# Mutating a minibinder against a Yippee domain protein

The target was a Yippee domain-containing protein from Brassiceae.

Target sequence: MGMVFLIEKEEPAFTCVTCNAQIALGAHLLDDFYNLFEFYQVYNVMVGKDLVPYGNDLYYGYEVSCVNCCTVIGWRQIQDEPGTLYFRFEHGRIAPPPPPPPPPPPPPPPPQNPPDVQP

Starting minibinder: GLEELLARIRAALRAVPSSKVRFEIEVVPLDGPDSEILVINIIVPSDEDMEAARRVIVDYSARHGGRLPPNVVLQIEIDPDVPPQ

Computed backbone of the complex, before any changes:
């Protein structure tokens, strides 16, 4: 029940662990490092005005929170190059999409007369 | 629909000068058949205004079973022209 704004696509979605709002699409994942997911596009978030340190003061970014539950889930990273912006989320704050279901079994062959119909 | 939601957000922000509230629209393509997401970025000048917009969005979502028009999403951002302390 945590879908604030539903992206009605078959794209796999990462969700807020607190409320299940859809936050990011797997197709937009750039990297997975230092217990952080990195995306170039995200949804259903609020971006704050305060530039705060994170990653043991190694990085600075604007706090990003879920629009549905207000939980802080990550940061909008500022890069040295203009126009290059990324969003980073802690592994414990957003959940990856569930794995795809297994493929269905192959259909059985069409029925045939039994090959061992012999006297 | 979307027009109603945006009108309610504008109404909740009516006391804010119009030069300090913006609605920016971005079309984000998806893989596969000609599919797109419409992202509407709501830019406001303060934390109080961000919370006001958020409350309208959450109330609208609750009234409509958590649905927007398909493939329309919202973001809220504080105006980057206001320097942080």
């Amino acid at each position: 029940m945590g879908m604030v704004f539903l992206i009605e696509k078959e794209e796999p979605a990462f969700t807020c662990v607190t409320c299940n709002a859809q936050i990011a699409l797997g197709a937009h994942l750039l990297d997975d490092f230092y217990n952080l997911f990195e995306f170039y596009q995200v949804y259903n978030v609020m971006v704050g005005k305060d530039l705060v340190p994170y990653g043991n003061d190694l990085y600075y970014g604007y706090e990003v929170s879920c629009v549905n539950c207000c939980t802080v889930i990550g940061w909008r990273q500022i890069q040295d190059e203009p126009g290059t912006l990324y969003f980073r989320f802690e592994h414990g704050r957003i959940a990856p999409p569930p794995p795809p279901p297994p493929p269905p079994p192959p259909p059985p062959p069409p029925p045939q007369n039994p090959p061992d119909v012999q006297p | 629909g979307l027009e109603e939601l945006l009108a309610r957000i504008r109404a909740a922000l009516r006391a804010v000068p119009s030069s300090k509230v913006r609605f920016e629209i971005e079309v984000v393509p998806l893989d596969g058949p000609d599919s797109e997401i419409l992202v509407i970025n709501i830019i406001v000048p303060s934390d109080e205004d961000m919370e006001a917009a958020r409350r309208v969005i959450v109330d609208y979502s609750a009234r409509h079973g958590g649905r927007l028009p398909p493939n329309v999403v919202l973001q809220i951002e504080i105006d980057p022209d206001v320097p942080p302390q």

The structures and binding outcomes here were all computed, not measured.

## Helix 2 and the nearby loops

The first step changed the binder's I to N at position 37, a loop residue resting on target Y43, and S to A at position 61, in helix 2 against target V4. With both applied, predicted binding was roughly maintained, so the starting design remained the incumbent (the best so far). The variant could not be placed reliably, leaving its contacts unknown.

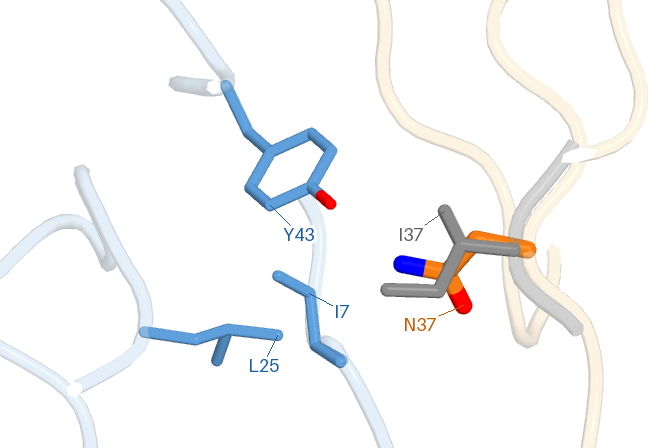
I37N overlaid on the earlier pose near target I7, L25 and Y43, with the old side chain gray, the new one orange and target residues blue. Dashes in these pictures mark polar contacts in a single prediction; the text follows the consensus of the predictions, so the two can differ.

Next came D to H at position 47 and P to V at position 70. Binder D47 had formed a salt bridge with target K49, and P70 had leaned on target E8. Predicted affinity went down, and the binding geometry was uncertain. Losing the negative charge or proline's loop rigidity could have been responsible.

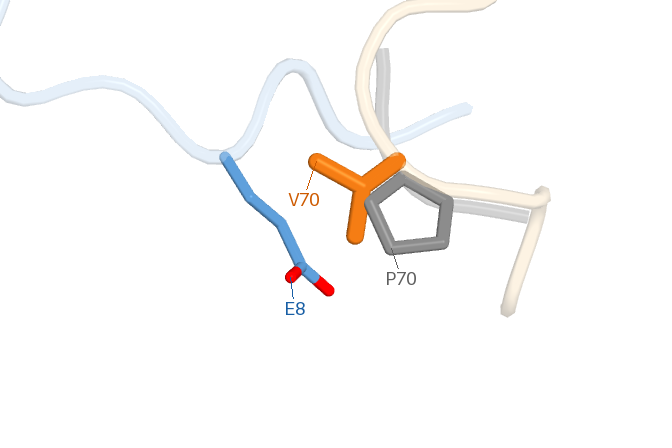
P70V overlaid on the earlier pose beside target E8.

Step 3 combined L to K at position 5, R to N at position 54 and I to V at position 76. Binder L5 had no regular target contact, R54 lay across target M46, V67 and C70, and I76 touched target M46 while pairing its backbone with V45 and V47. The set was predicted to reduce affinity. No dependable pose emerged, but two shorter side chains plausibly left M46 less covered.

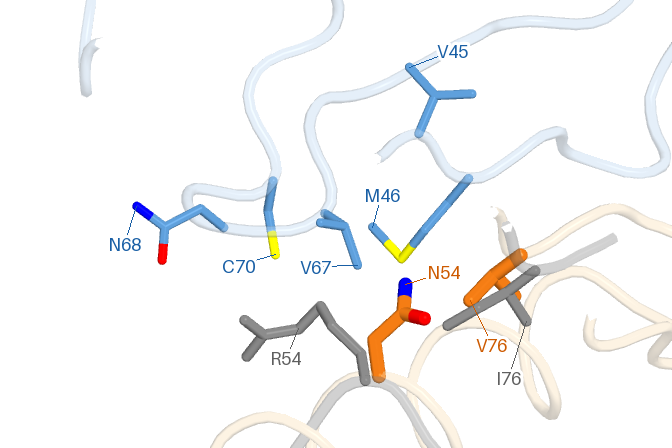
R54N and I76V overlaid on the earlier pose near target M46, V67 and C70.

## Strand 3 and its surroundings

Step 4 changed N to G at position 71, in a loop against target K9, and L to I at position 74, whose backbone paired with target N44. Predicted recognition improved greatly, and this became the incumbent. G71 only grazed target E8, while I74 kept the pairing and added hydrogen bonding to N44. Binder R54 gained a hydrogen bond to the target's N68 backbone, and binder L30 and S61 reached target L25 and F5, though P70 left target E8. Glycine may have eased the turn into strand 3, and β-branched isoleucine suits strands, but neither was tested alone.

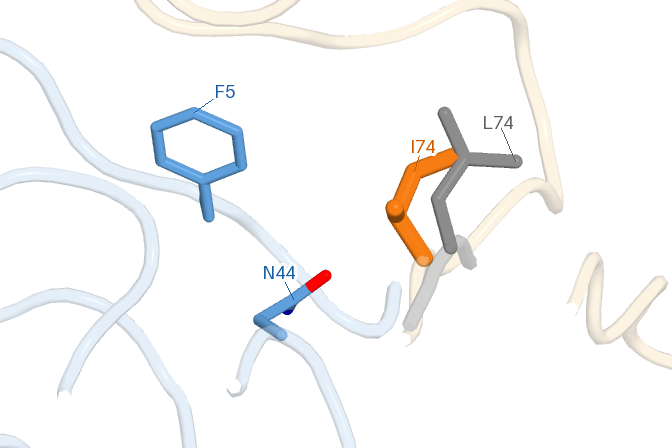
L74I with target F5 and N44.

Step 5 tried V to T at position 16, in a loop, and L to R at position 38, in strand 2. Neither had consistently touched the target. With these applied, modelled binding held about level, and the incumbent stayed. The new residues made no lasting contact either, which probably explains it, although binder V58 picked up target F5.

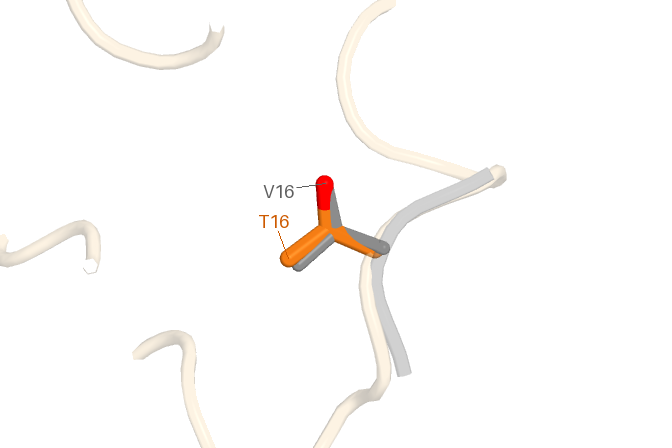
V16T, with no target residue close enough to draw.

Step 6 made V to Q at position 39, which had rested on target Y43, and Q to L at position 75, which had hydrogen-bonded to the target's V42 backbone. Predicted affinity was essentially flat, and the pair was not kept. Q39 brushed target V42 and Y43, and L75 settled on target V45. The new hydrophobic contact may have offset what was given up.

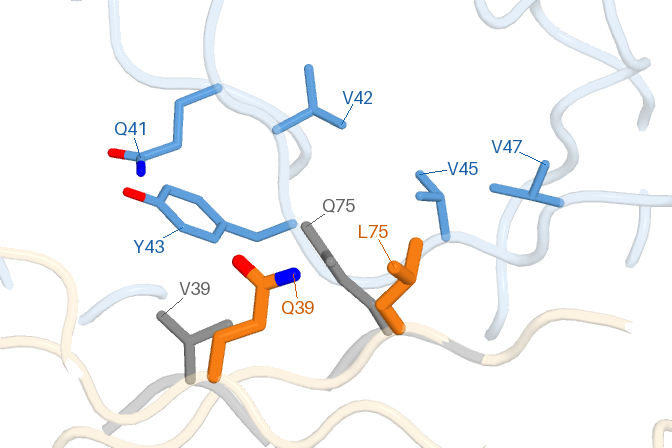
Q75L and V39Q with target V42, Y43 and V45.

Step 7 changed S to G at position 61, now against target F5, and P to V at position 69, a loop residue without regular target contact. The pair was predicted to be strongly affinity-reducing, and its placement was unreliable. Glycine destabilizes helices, unlike the alanine tolerated earlier, and removing proline could have loosened the loop too.

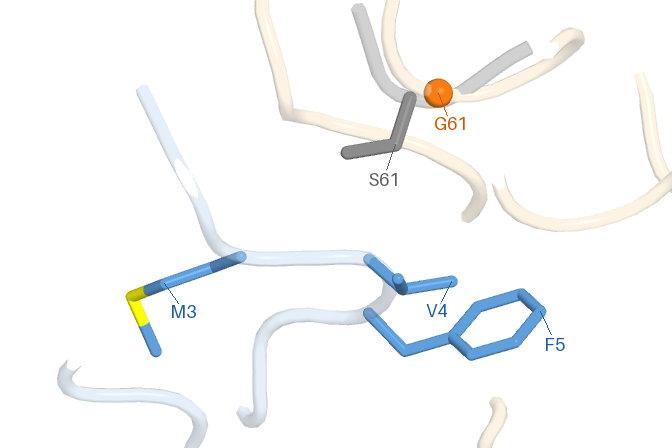
S61G with target M3, V4 and F5.

Step 8 combined D to N at position 47, the partner of target K49, with I to E at position 74, hydrogen-bonded to target N44. Predicted recognition was far poorer than the incumbent's, with no trustworthy pose. Asparagine cannot keep the salt bridge, and glutamate probably supported the pairing strand less well than leucine or isoleucine.

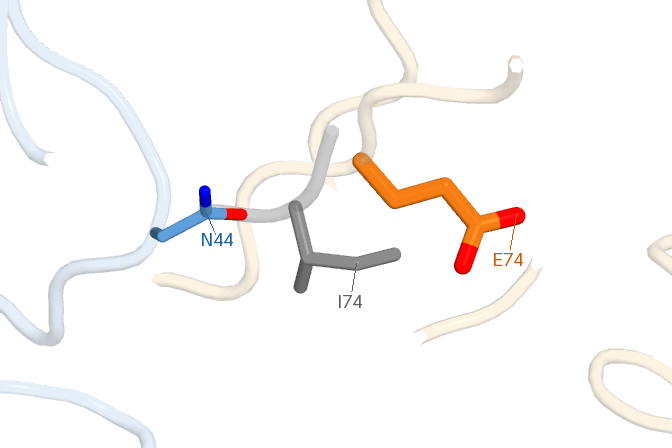
I74E overlaid on the earlier pose beside target N44.

Step 9 brought together L to R at position 38, I to V at position 40 and Q to L at position 75. Only Q75 had a steady contact, with the target's V42 backbone. With all three applied, predicted binding was enhanced, giving a new incumbent. R38 and V40 stayed out of contact, L75 lay against target Y43, and binder I74 gained backbone pairing with target V45. The strand may have seated better, but R38 and L75 had each appeared in neutral steps, so no single mutation earned the credit.

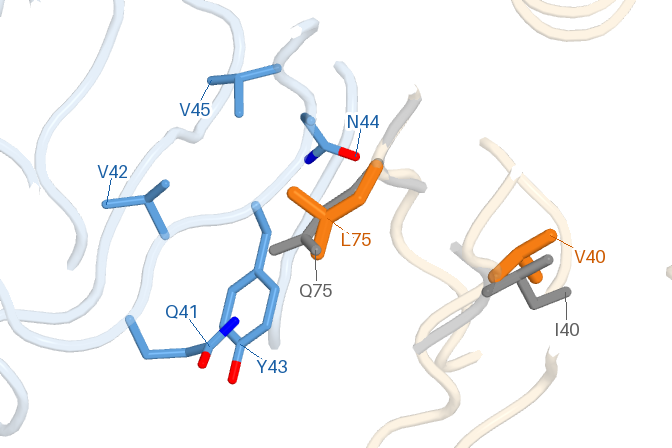
Q75L and I40V with target V42, Y43 and V45.

## Around target M46

Step 10 changed R to Y at position 54 and P to Y at position 80, a loop site with no consistent contact. Binder R54 had covered target M46, V67 and C70 and hydrogen-bonded to the V67 and N68 backbones. Predicted affinity fell sharply, and the pose was unresolved. A stiff ring probably could not reproduce arginine's flexible stem and multiple donors, though Y80 may have contributed.

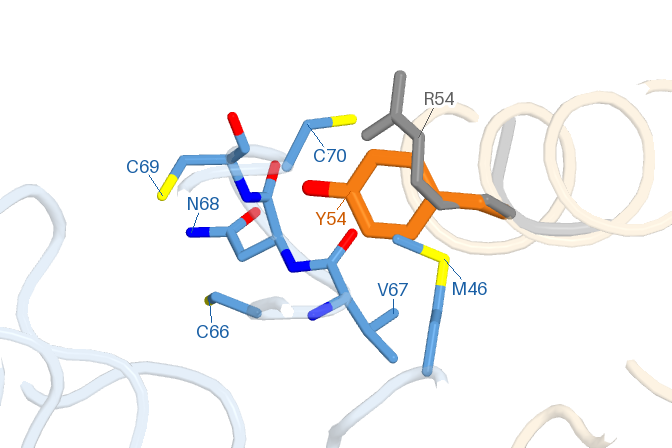
R54Y overlaid on the earlier pose near target M46, V67, N68 and C70.

Step 11 made I to V at position 37, M to L at position 50 and E to I at position 77. The old residues had met target I7, M46 and R76 respectively, the last through a salt bridge. The trio was predicted to reduce affinity heavily. V37 touched target Y43, L50 stayed on M46 and I77 rested on V47. The salt bridge was gone, as were binder I74's pairing with target V45 and L75's contact with Y43, suggesting a less well seated strand.

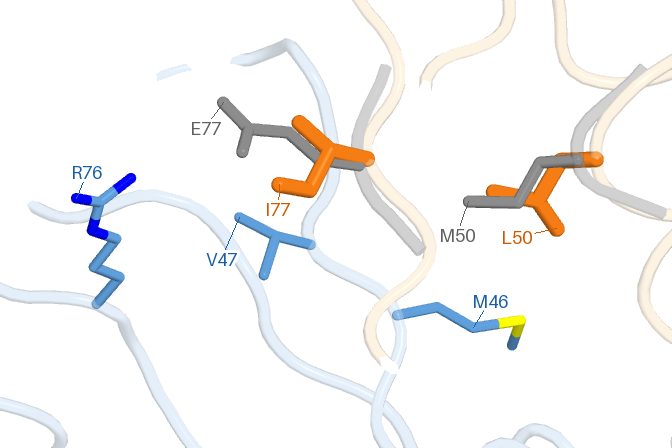
M50L and E77I with target M46, V47 and R76.

## Around target Y43 and F5

Step 12 restored V to I at position 40, which lacked target contact, and changed L to H at position 75, against target Y43. Predicted recognition about equalled that of the incumbent, which stayed. I40 made no regular contact, H75 skimmed target V45, V47 and F87, and binder V73 gained target N44. Position 75 seemed fairly permissive.

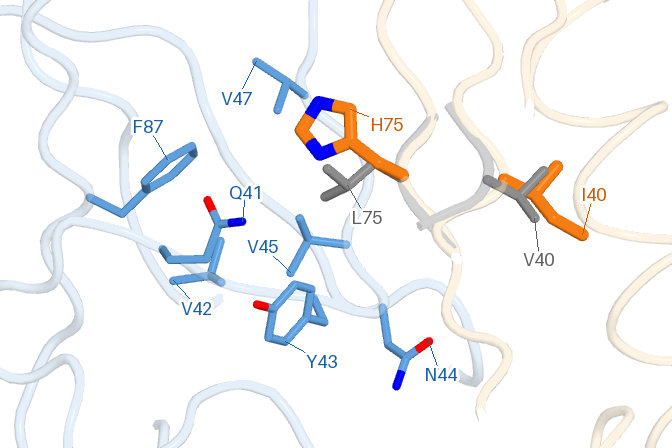
L75H and V40I with target Y43, V45, V47 and F87.

Step 13 combined V to A at position 39, E to Q at position 51 and V to I at position 73. Binder V39 had touched target Y43, E51 had grazed C70, and V73 had sat against I7 and Y43. With these applied, predicted binding was greatly reduced. A39 lost contact, Q51 lightly met target M46 and C70, and I73 kept only Y43. Binder I37, D47 and V58 also lost target I7, K49 and N68 respectively. Altered packing around Y43 may have shifted the whole binder.

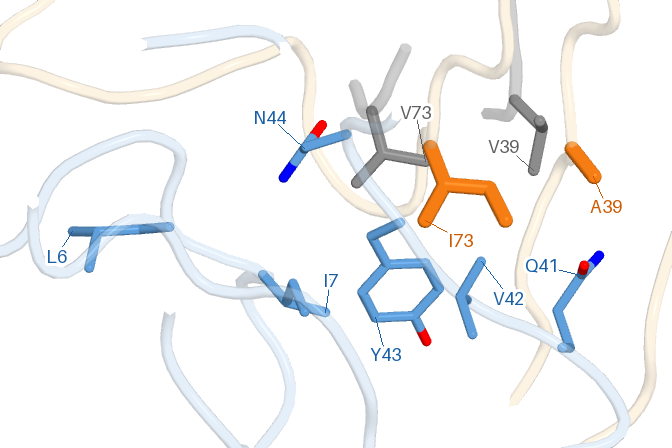
V73I and V39A with target I7, V42 and Y43.

Step 14 changed two loop residues: L to F at position 30, which had just reached target E8, and L to N at position 68, which had lain on target F5. Predicted affinity dropped steeply, and no reliable placement emerged. Polar asparagine was probably a poor partner for the F5 ring, though the bulkier F30 could also have interfered.

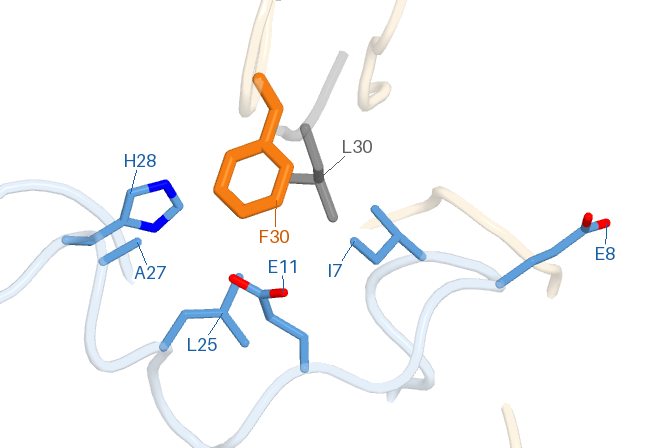
L30F with target I7, E8, L25 and H28.

Step 15 made V to A at position 21, a loop site without steady contact, and V to Q at position 39, against target Y43. The pair was predicted to enhance affinity and became the incumbent. A21 stayed uninvolved, while Q39 brushed target Q41, V42 and Y43. Binder L30 gained target Y43, I37 moved from target I7 to K9, and L75 moved from Y43 to V45. These shifts did not clearly explain the gain, and Q39 had earlier been part of a neutral pair.

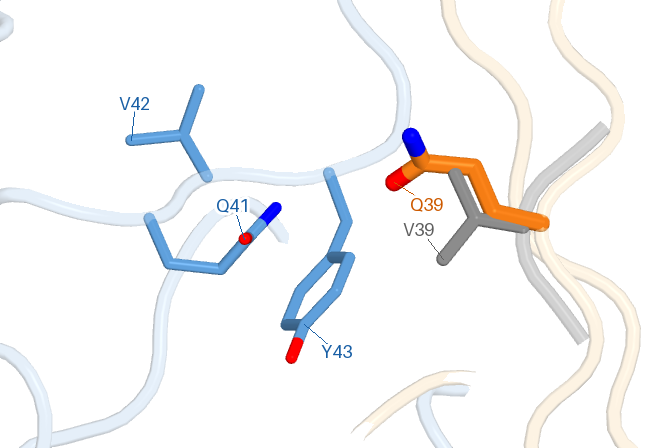
V39Q with target Q41, V42 and Y43.

Step 16 changed R to L at position 54, I to F at position 57 and E to M at position 77. Binder R54 had held the target's M46 patch and V67–N68 backbone, I57 had touched target F5, and E77 had met target V47 and R76. Predicted recognition was far poorer than the incumbent's, and the pose was uncertain. Leucine and methionine could not supply the old polar bonds, and F57 may have crowded F5.

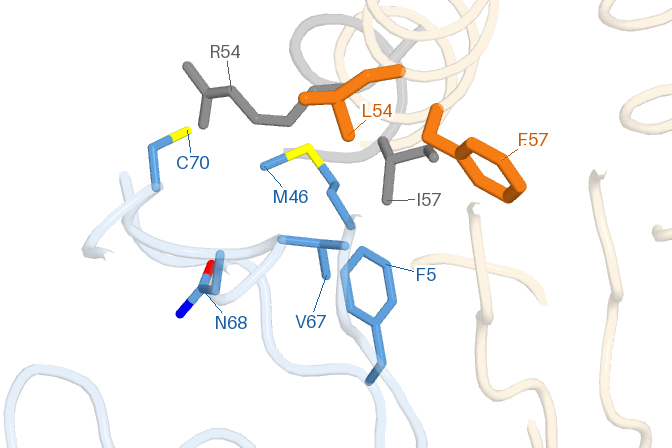
R54L and I57F overlaid on the earlier pose near target F5, M46, V67 and N68.

## The whole interface

The best design came from step 15 and carried the mutations of steps 4, 9 and 15. It had a confidently modelled interface and was predicted to bind far better than the start.

Final sequence: GLEELLARIRAALRAVPSSKARFEIEVVPLDGPDSEIRQVNIIVPSDEDMEAARRVIVDYSARHGGRLPPGVVILIEIDPDVPPQ

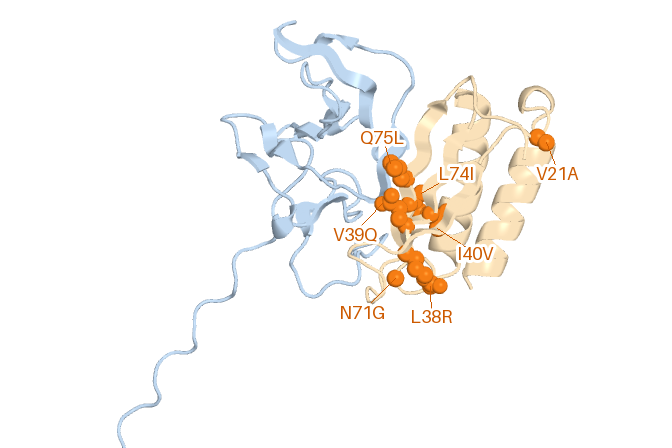
The final complex, with the target pale blue, the binder pale orange and side chains that differ from the start as orange spheres.

The predictions favor a binder strand whose positions 74, 76 and 78 pair with the backbone of target N44, V45 and V47, with isoleucine at all three in the best design. They favor nonpolar cover for target M46 from binder M50 and I76, for F5 from I57 and L68, and for Y43 from L30 and V73. A flexible glycine at binder position 71 accompanied the largest predicted gain, while position 75 accepted several side chains.

They also favor arginine at binder position 54, for both packing and backbone hydrogen bonds, and acids at 47 and 77 facing target K49 and R76. Every variant replacing one of these three was predicted to be worse, although always alongside other mutations. With the same caveat, the predictions argue against glycine at helical position 61, a charge at 74, a polar residue at 68, and shrinking 39 while enlarging 73.